# Mutating a minibinder against a Lutibacter STAS/SEC14 domain-containing protein

The target was a STAS/SEC14 domain-containing protein from Lutibacter sp.

Target sequence: MYSLISKYHILKENELIIEHHSGNLDIGSFINFKTTLSTDPSFSPNFNFIMDLRDVTFETSESDLKKYADFLTNSKKYKGKRKIAVITNTPNQVVSSVLFKQMYSNPSHIIEIFSTVNSALKWLQIEDLSVLKIKNAIESLKNTV

Starting binder: EVTPSSPEERRVRIRRIARQFAEYQKKKGFSTGVDVESLEEIFYRVLEQLDEEDKDEFITELEKAVQKFIEKN

In silico complex, binder last:
């Protein structure tokens, strides 16, 4: 398994940020990615998120997940109100995501965990007209090197 | 040929896994009174989105992942 590779695409008209991650997720690399994302001119903390973790293996401890929770709590860039849909495929991804959701109880940042893109889009109330575009955008991130 | 578990049997297994994880959280001091029902709901929602033929293996692997995480931490 290789080091974390993280990509994102901001869909301003949908007020949506899509992330795709692959490889071994260490929390330092993940925080660096979140910092970089927050500097994008199109970034808004009030956009909803799709975090595609289906190609990730978590290398995180509970203390690492707490470090990420502290990062979000203290970040001026990640304030705001949003829904975060986490897409998972393996039990490793589910266990780590659920643990973080339980540790990070912030009523402004609603986290839910899914195993399909369609369920996440339904939960985010994405318009039928936008569904294909967003699914294609997610797939494009998966295939980009 | 393995006979698929019923929805009721799957729910029982998911709840047991949720209890194990909730007990772990209590022991670590993250939360007093971690809500087993909330954990069960999340696990079951993920399970229900899977293809039928994958569901029983997912539950088995989920139990292993929870145990492995508990042992590691």
């Amino acid at each position: 398994m290789y080091s974390l590779i993280s990509k994102y695409h901001i869909l301003k008209e949908n007020e949506l940020i899509i992330e795709h991650h692959s490889g071994n997720l260490d929390i330092g690399s993940f925080i660096n990615f979140k910092t970089t994302l927050s500097t994008d001119p199109s970034f808004s903390p009030n956009f909803n998120f799709i975090m595609d973790l289906r190609d990730v293996t978590f290398e995180t401890s509970e203390s690492d997940l707490k470090k990420y929770a502290d990062f979000l709590t203290n970040s001026k860039k990640y304030k705001g109100k949003r829904k975060i849909a986490v897409i998972t495929n393996t039990p490793n991804q589910v266990v780590s995501s659920v643990l973080f959701k339980q540790m990070y109880s912030n009523p402004s940042h609603i986290i839910e965990i899914f195993s399909t893109v369609n369920s996440a889009l339904k939960w985010l109330q994405i318009e039928d007209l936008s569904v294909l575009k967003i699914k294609n955008a997610i797939e494009s991130l998966k295939n980009t090197v | 040929e393995v006979t698929p578990s019923s929805p009721e049997e799957r729910r029982v297994r998911i709840r047991r896994i949720a209890r194990q994880f909730a007990e772990y959280q209590k022991k670590k001091g993250f939360s007093t009174g971690v809500d087993v029902e909330s954990l069960e709901e999340i696990f079951y929602r993920v399970l229900e989105q899977l293809d039928e033929e994958d569901k029983d293996e997912f539950i088995t692997e989920l139990e292993k992942a929870v145990q492995k995480f508990i042992e590691k931490n």

All structures and outcomes here were predicted by computation, and none was measured experimentally.

## Trial 1: p.Phe58Ile + p.Ala65Leu + p.Phe69Gln

In the binder's third helix, Phe58 and Ala65 lay against target Pro91, with Phe58 also reaching Val94. Binder Phe69 covered target Glu62, Val95 and Leu99.

The variant was predicted to underperform the starting design by far and was dropped. No reliable binding pose emerged. Removing two aromatic rings while enlarging position 65 may have spoiled the fit.

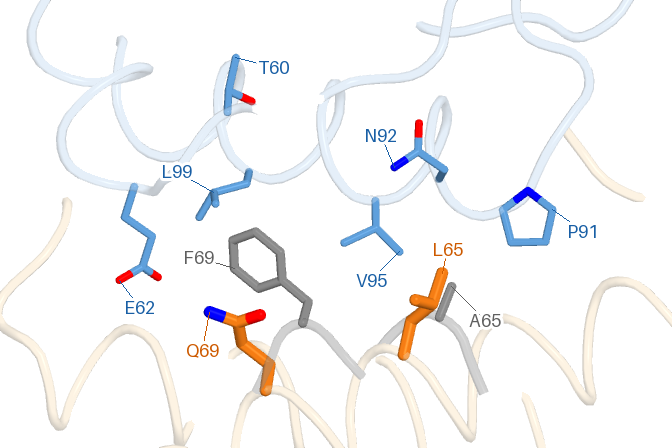
Binder p.Ala65Leu and p.Phe69Gln near target Pro91, Val95 and Leu99, with old side chains gray, new ones orange and target residues blue. Dashes in these pictures mark polar contacts in a single prediction; only those that persist from model to model count as bonds in the text.

## Trial 2: p.Glu23Asp + p.Phe30Leu + p.Ile42Ser

Binder Glu23 had no lasting target contact, loop residue Phe30 touched target Glu62 and Met103, and second-helix Ile42 met target Val98, Lys101 and Ile113.

Predicted affinity improved, making this the best design so far. Asp23 stayed uninvolved and Leu30 kept only Glu62. Ser42 still touched Val98 and hydrogen-bonded to Lys101, suggesting that a small polar group suited this charged neighbor.

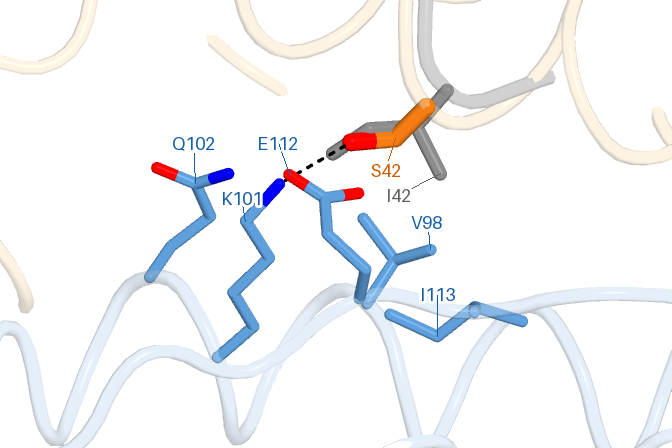
Binder p.Ile42Ser near target Val98, Lys101 and Ile113.

## Trial 3: p.Phe43Leu + p.Gln49Glu

In the second helix, Phe43 rested on target Val94 and Val98, while Gln49 touched target Phe114 and hydrogen-bonded to Ser115, Thr116 and Ser119.

With these mutations, binding was expected to weaken, so they were discarded. Glu49 preserved those contacts, but Leu43 only grazed the valines, making lost hydrophobic packing the likelier cause.

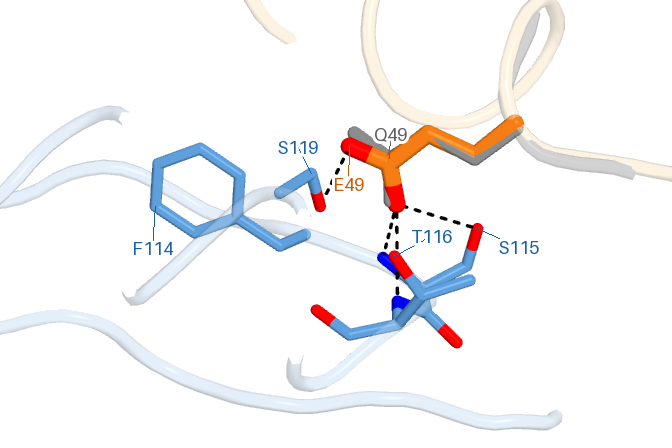
Binder p.Gln49Glu near target Ser115, Thr116 and Ser119.

## Trial 4: p.Leu30Arg + p.Ser42Tyr + p.Phe43Trp

Binder Leu30 touched target Glu62, Ser42 bonded to target Lys101, and Phe43 covered target Val94 and Val98.

In the predictions, this variant fell far below the best design so far and was rejected. It had no dependable pose, possibly because bulkier neighbors at 42 and 43 crowded the interface.

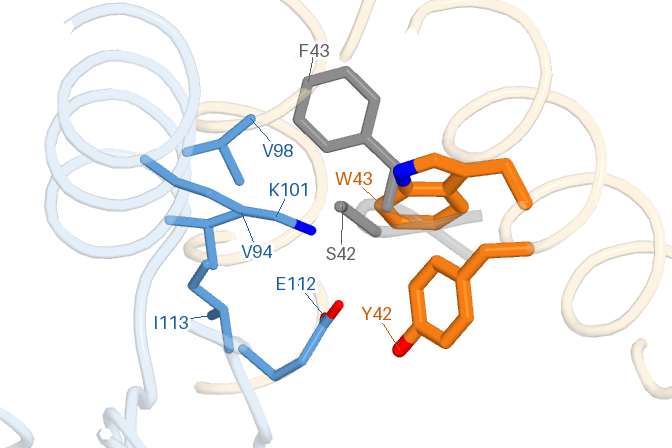
Binder p.Phe43Trp and p.Ser42Tyr, overlaid on the earlier design's pose, near target Val94, Val98 and Lys101.

## Trial 5: p.Gln25Met + p.Ser38Asp

First-helix Gln25 lay against target Leu99 and Gln102, while second-helix Ser38 only brushed Gln102.

Computed affinity rose, and both mutations were carried forward. Met25 kept the same partners with a more hydrophobic side chain. Asp38 formed a salt bridge with target Lys101 and a hydrogen bond to Gln102, plausibly outweighing repulsion from nearby target Glu112. Binder Ser31 also gained a bond to the Gln102 backbone.

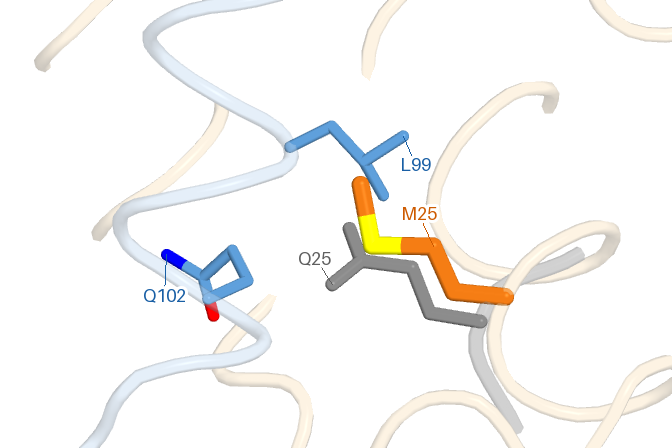
Binder p.Gln25Met near target Leu99 and Gln102.

## Trial 6: p.Phe21Leu + p.Leu39Thr + p.Arg45Ser

First-helix Phe21 covered target Val95 and Leu99. In the second helix, Leu39 touched target Val98, and Arg45 paired with target Glu112 while leaning on Phe114.

Binding was expected to weaken greatly, and the variant was set aside. Leu21 lost Val95, Thr39 traded Val98 for a hydrogen bond to target Gln102, and Ser45 lost the salt bridge. Any of these losses could have contributed.

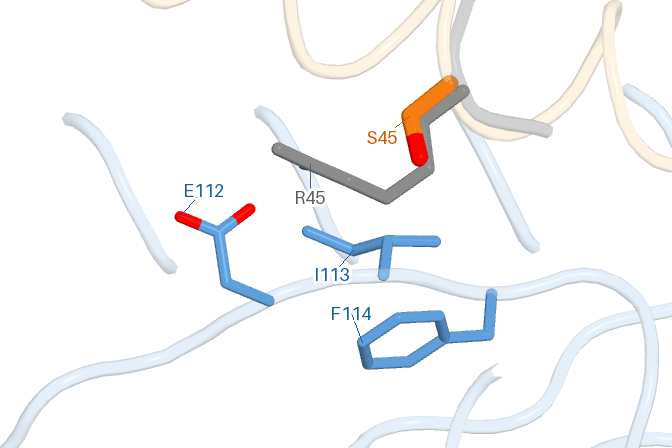
Binder p.Arg45Ser near target Glu112, Ile113 and Phe114.

## Trial 7: p.Phe21Tyr + p.Phe43Ile + p.Phe69Tyr

Binder Phe21 and Phe69 shared target Val95 and Leu99, while Phe43 met target Val94 and Val98.

This variant was predicted to trail the best design so far badly and was not kept. Both tyrosines retained their contacts, and Tyr21 added a bond to the Val95 backbone, but Ile43 had no stable contact. Losing that ring probably hurt, as might placing hydroxyls against a hydrophobic surface.

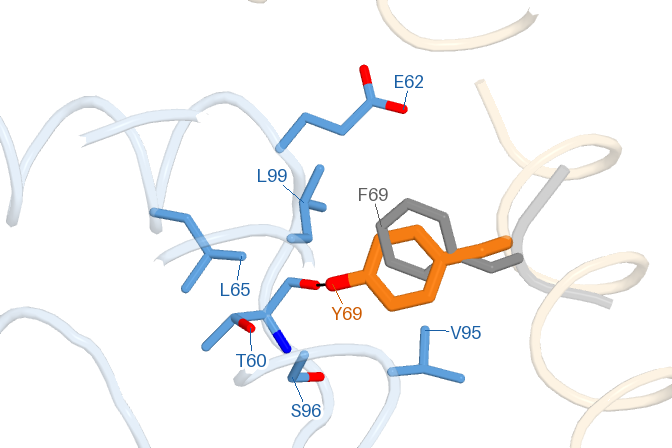
Binder p.Phe69Tyr near target Glu62, Val95 and Leu99.

## Trial 8: p.Glu61Gly + p.Ala65Val + p.Lys72Arg

Along the third helix, Glu61 skimmed target Pro91, Ala65 sat against it, and Lys72 grazed target Thr60.

Modelled affinity improved, and this became the best design so far. Gly61 and Arg72 made little or no contact, whereas Val65 reached target Pro91, Asn92 and Val95. Binder Phe43, Phe58 and Leu62 also extended their packing. Valine's compact branch may have filled spare room, though it was never tried alone.

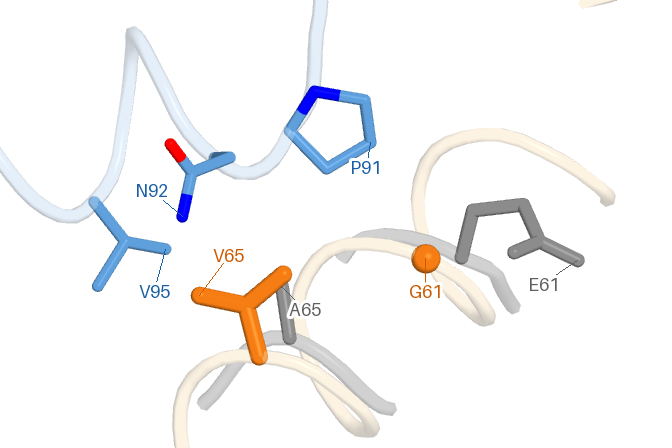
Binder p.Ala65Val and p.Glu61Gly near target Pro91, Asn92 and Val95.

## Trial 9: p.Phe21Trp + p.Asp35Ser + p.Leu39Phe

Binder Phe21 lay on target Val95 and Leu99, the backbone of loop residue Asp35 bonded to target Gln102, and Leu39 touched target Val98.

Binding was predicted to weaken sharply, so the variant was abandoned. The larger rings kept their partners, but Ser35 lost its bond and binder Asp38 lost both target Lys101 and Gln102. Extra bulk may have displaced this polar network.

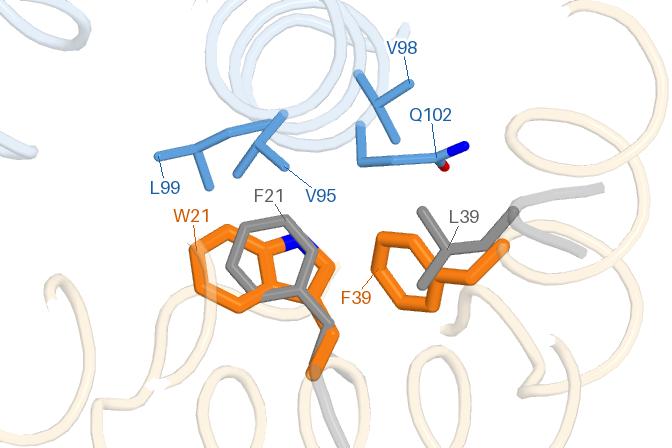
Binder p.Phe21Trp and p.Leu39Phe near target Val95, Val98, Leu99 and Gln102.

## Trial 10: p.Gln49Glu + p.Leu62Ile + p.Phe69Leu

Binder Gln49 bonded to target Ser115, Thr116 and Ser119. Binder Leu62 met target Pro91 and Val94, and Phe69 covered target Glu62, Val95 and Leu99.

The variant was predicted to perform like the best design so far, which stayed in place. Glu49 touched only Thr116, Ile62 only Pro91, and Leu69 only target Thr60. The contacts did not explain why these losses cost so little.

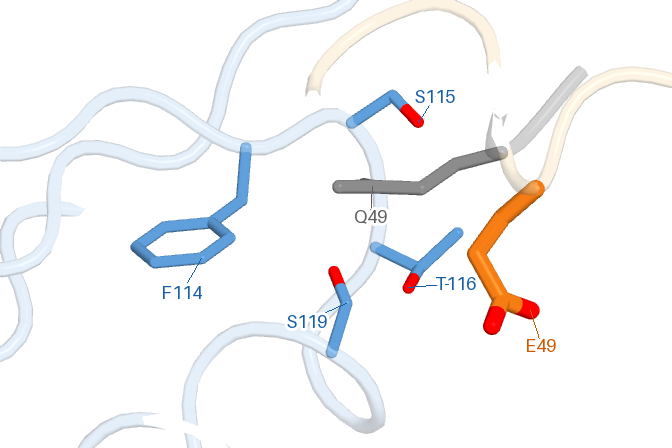
Binder p.Gln49Glu near target Phe114, Ser115, Thr116 and Ser119.

## Trial 11: p.Lys27Arg + p.Asp51Pro + p.Phe58His

Binder Lys27 and Asp51 had no persistent target contacts, while Phe58 rested on target Thr90, Pro91 and Val94.

Computed affinity was about the same, and nothing was adopted. Arg27 and Pro51 remained uninvolved. His58 kept only Pro91, where a flat ring was perhaps enough.

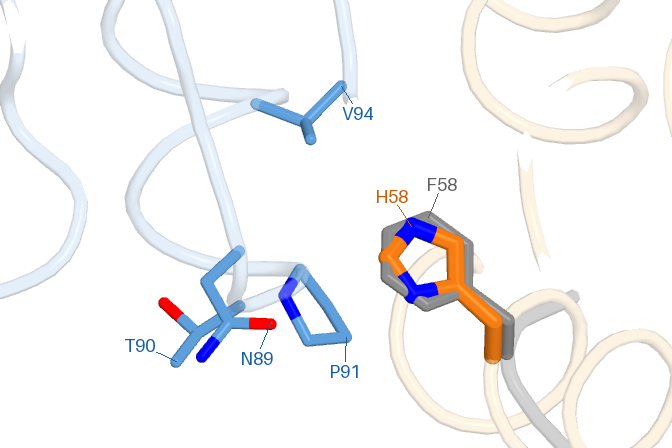
Binder p.Phe58His near target Thr90, Pro91 and Val94.

## Trial 12: p.Phe21Ile + p.Leu50Ala + p.Phe58Ile

Binder Phe21 covered target Val95 and Leu99, loop residue Leu50 brushed target Ser115, and Phe58 spanned target Thr90, Pro91 and Val94.

Binding was expected to weaken, and these mutations were dropped. Ala50 still brushed Ser115, but Ile21 and Ile58 only skimmed Leu99 and Pro91, respectively. Isoleucine probably lacked the rings' reach.

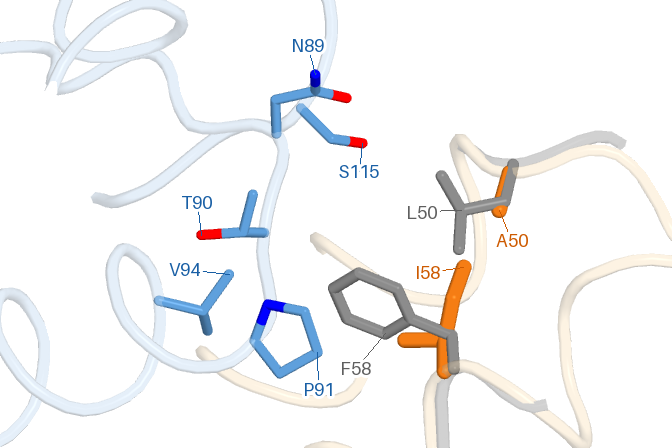
Binder p.Phe58Ile and p.Leu50Ala near target Pro91, Val94 and Ser115.

## Trial 13: p.Lys27Glu + p.Gln49Glu

Binder Lys27 made no regular target contact, while Gln49 bonded to target Ser115, Thr116 and Ser119.

The variant roughly matched the best design so far in the predictions and did not replace it. Glu27 stayed uninvolved and Glu49 bonded to the same target residues. This tolerance pointed further toward p.Phe43Leu as the problem in trial 3.

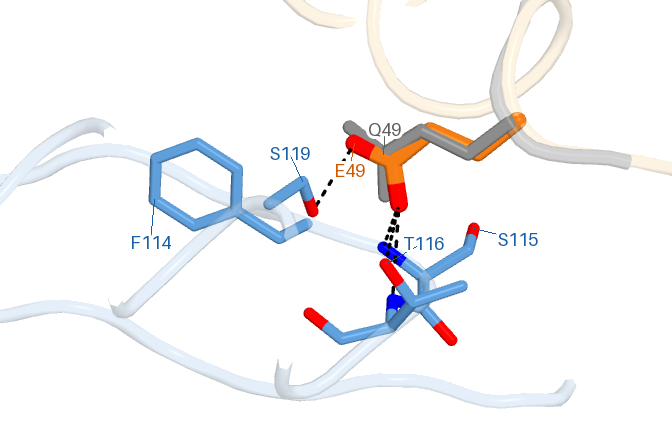
Binder p.Gln49Glu near target Ser115, Thr116 and Ser119.

## Trial 14: p.Leu50Met + p.Leu62Gln

Binder Leu50 grazed target Ser115, and binder Leu62 lay against target Pro91 and Val94.

Predicted affinity was essentially retained, and neither mutation was kept. Met50 remained marginal, while Gln62 touched target Pro91 and Val95, suggesting that this position did not need a strictly hydrophobic residue.

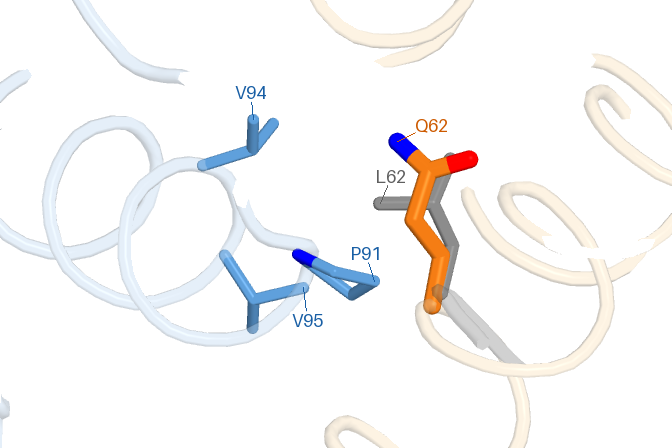
Binder p.Leu62Gln near target Pro91, Val94 and Val95.

## Trial 15: p.Ser31Asn + p.Leu62Ile

Binder loop residue Ser31 bonded to the backbone of target Gln102, and binder Leu62 met target Pro91 and Val94.

Binding was expected to stay much the same, so the best design so far stood. Ile62 swapped Val94 for target Val95. Asn31 added a bond to Gln102, but binder Asp35 lost its own, perhaps cancelling the gain.

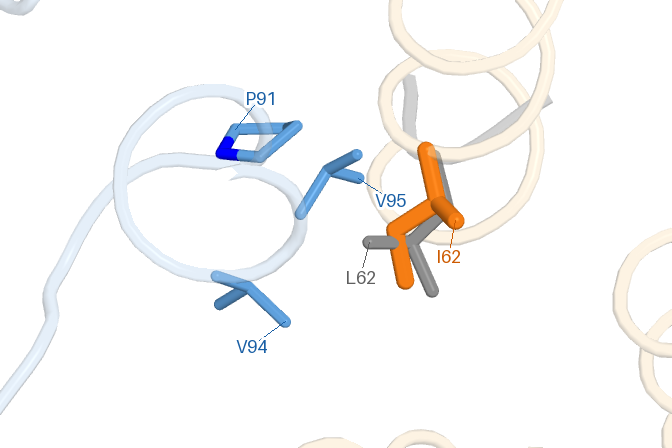
Binder p.Leu62Ile near target Pro91, Val94 and Val95.

## Trial 16: p.Phe58His + p.Leu62Ile + p.Phe69Leu

Binder Phe58 and Leu62 shared target Pro91 and Val94, while Phe69 covered target Glu62, Val95 and Leu99.

The variant was predicted to be on a par with the best design so far and was not adopted. His58 and Ile62 both held Pro91, while Leu69 moved to target Thr60. Binder Phe21 gained target Val98, possibly compensating.

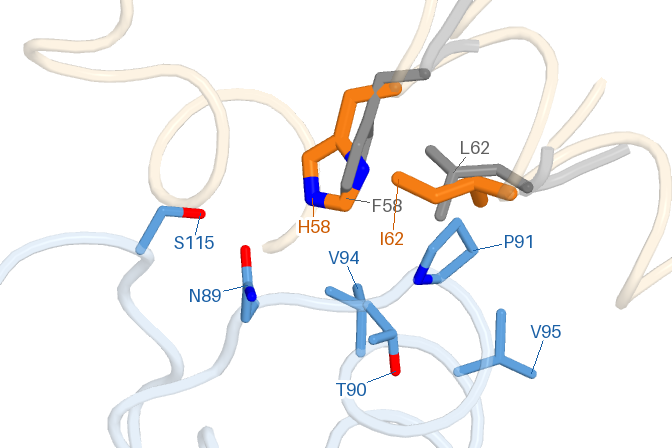
Binder p.Phe58His and p.Leu62Ile near target Thr90, Pro91 and Val94.

## Trial 17: p.Phe43Asp + p.Arg45Gln + p.Phe58Tyr

Binder Phe43 covered target Val94, Val95 and Val98, Arg45 paired with target Glu112, and Phe58 rested around target Pro91.

Predicted affinity fell steeply, and the variant was rejected. No trustworthy pose remained. Placing a charge against the valines was a likely cause, perhaps compounded by removing the salt bridge.

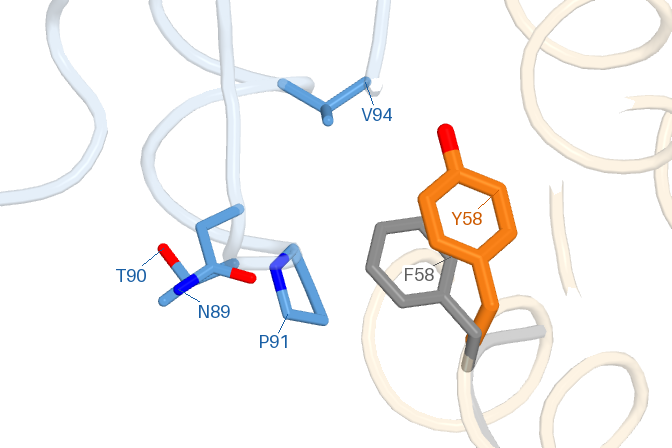
Binder p.Phe58Tyr, overlaid on the earlier design's pose, near target Thr90, Pro91 and Val94.

## The final design and what the target wants

The overall best design came from trial 8 and carried the mutations of trials 2, 5 and 8. It was predicted to bind far better than the starting design, with a confidently modelled interface.

Final binder: EVTPSSPEERRVRIRRIARQFADYMKKKGLSTGVDVEDLEESFYRVLEQLDEEDKDEFITGLEKVVQKFIERN

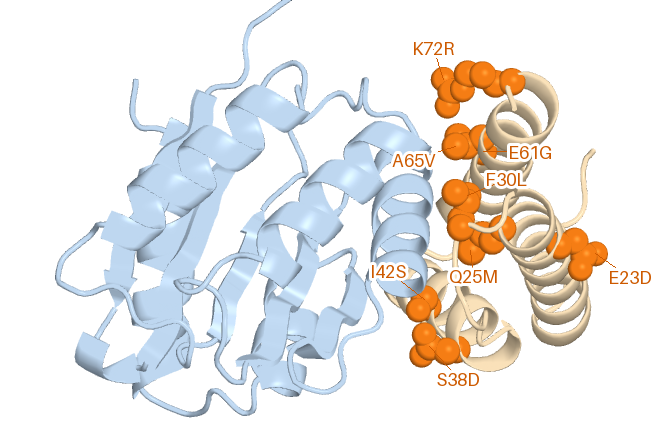
The final complex, with the target pale blue, the binder pale orange and side chains that differ from the start as orange spheres.

The predictions favored hydrophobic cover for target Pro91, Val94, Val95, Val98 and Leu99. Binder Phe21 and Phe43 appeared central: every variant replacing either fared worse, although each carried other mutations too. The favored design supported them with Met25, Leu39 and a compact Val65, plus Val46 against target Val94, Ile113 and Phe114.

Around that patch, the predictions favored polar partners: binder Asp38 and a small Ser42 for target Lys101, Arg45 for target Glu112, and glutamine or glutamate at 49 for target Ser115, Thr116 and Ser119. Binder position 58 accepted phenylalanine or histidine, 62 accepted leucine, isoleucine or glutamine, and 69 accepted phenylalanine or leucine.

The predictions argued against combinations that shrank or enlarged the rings at 21 and 43, put charge against the target's valines, added bulk at 39 or 42, or removed Arg45.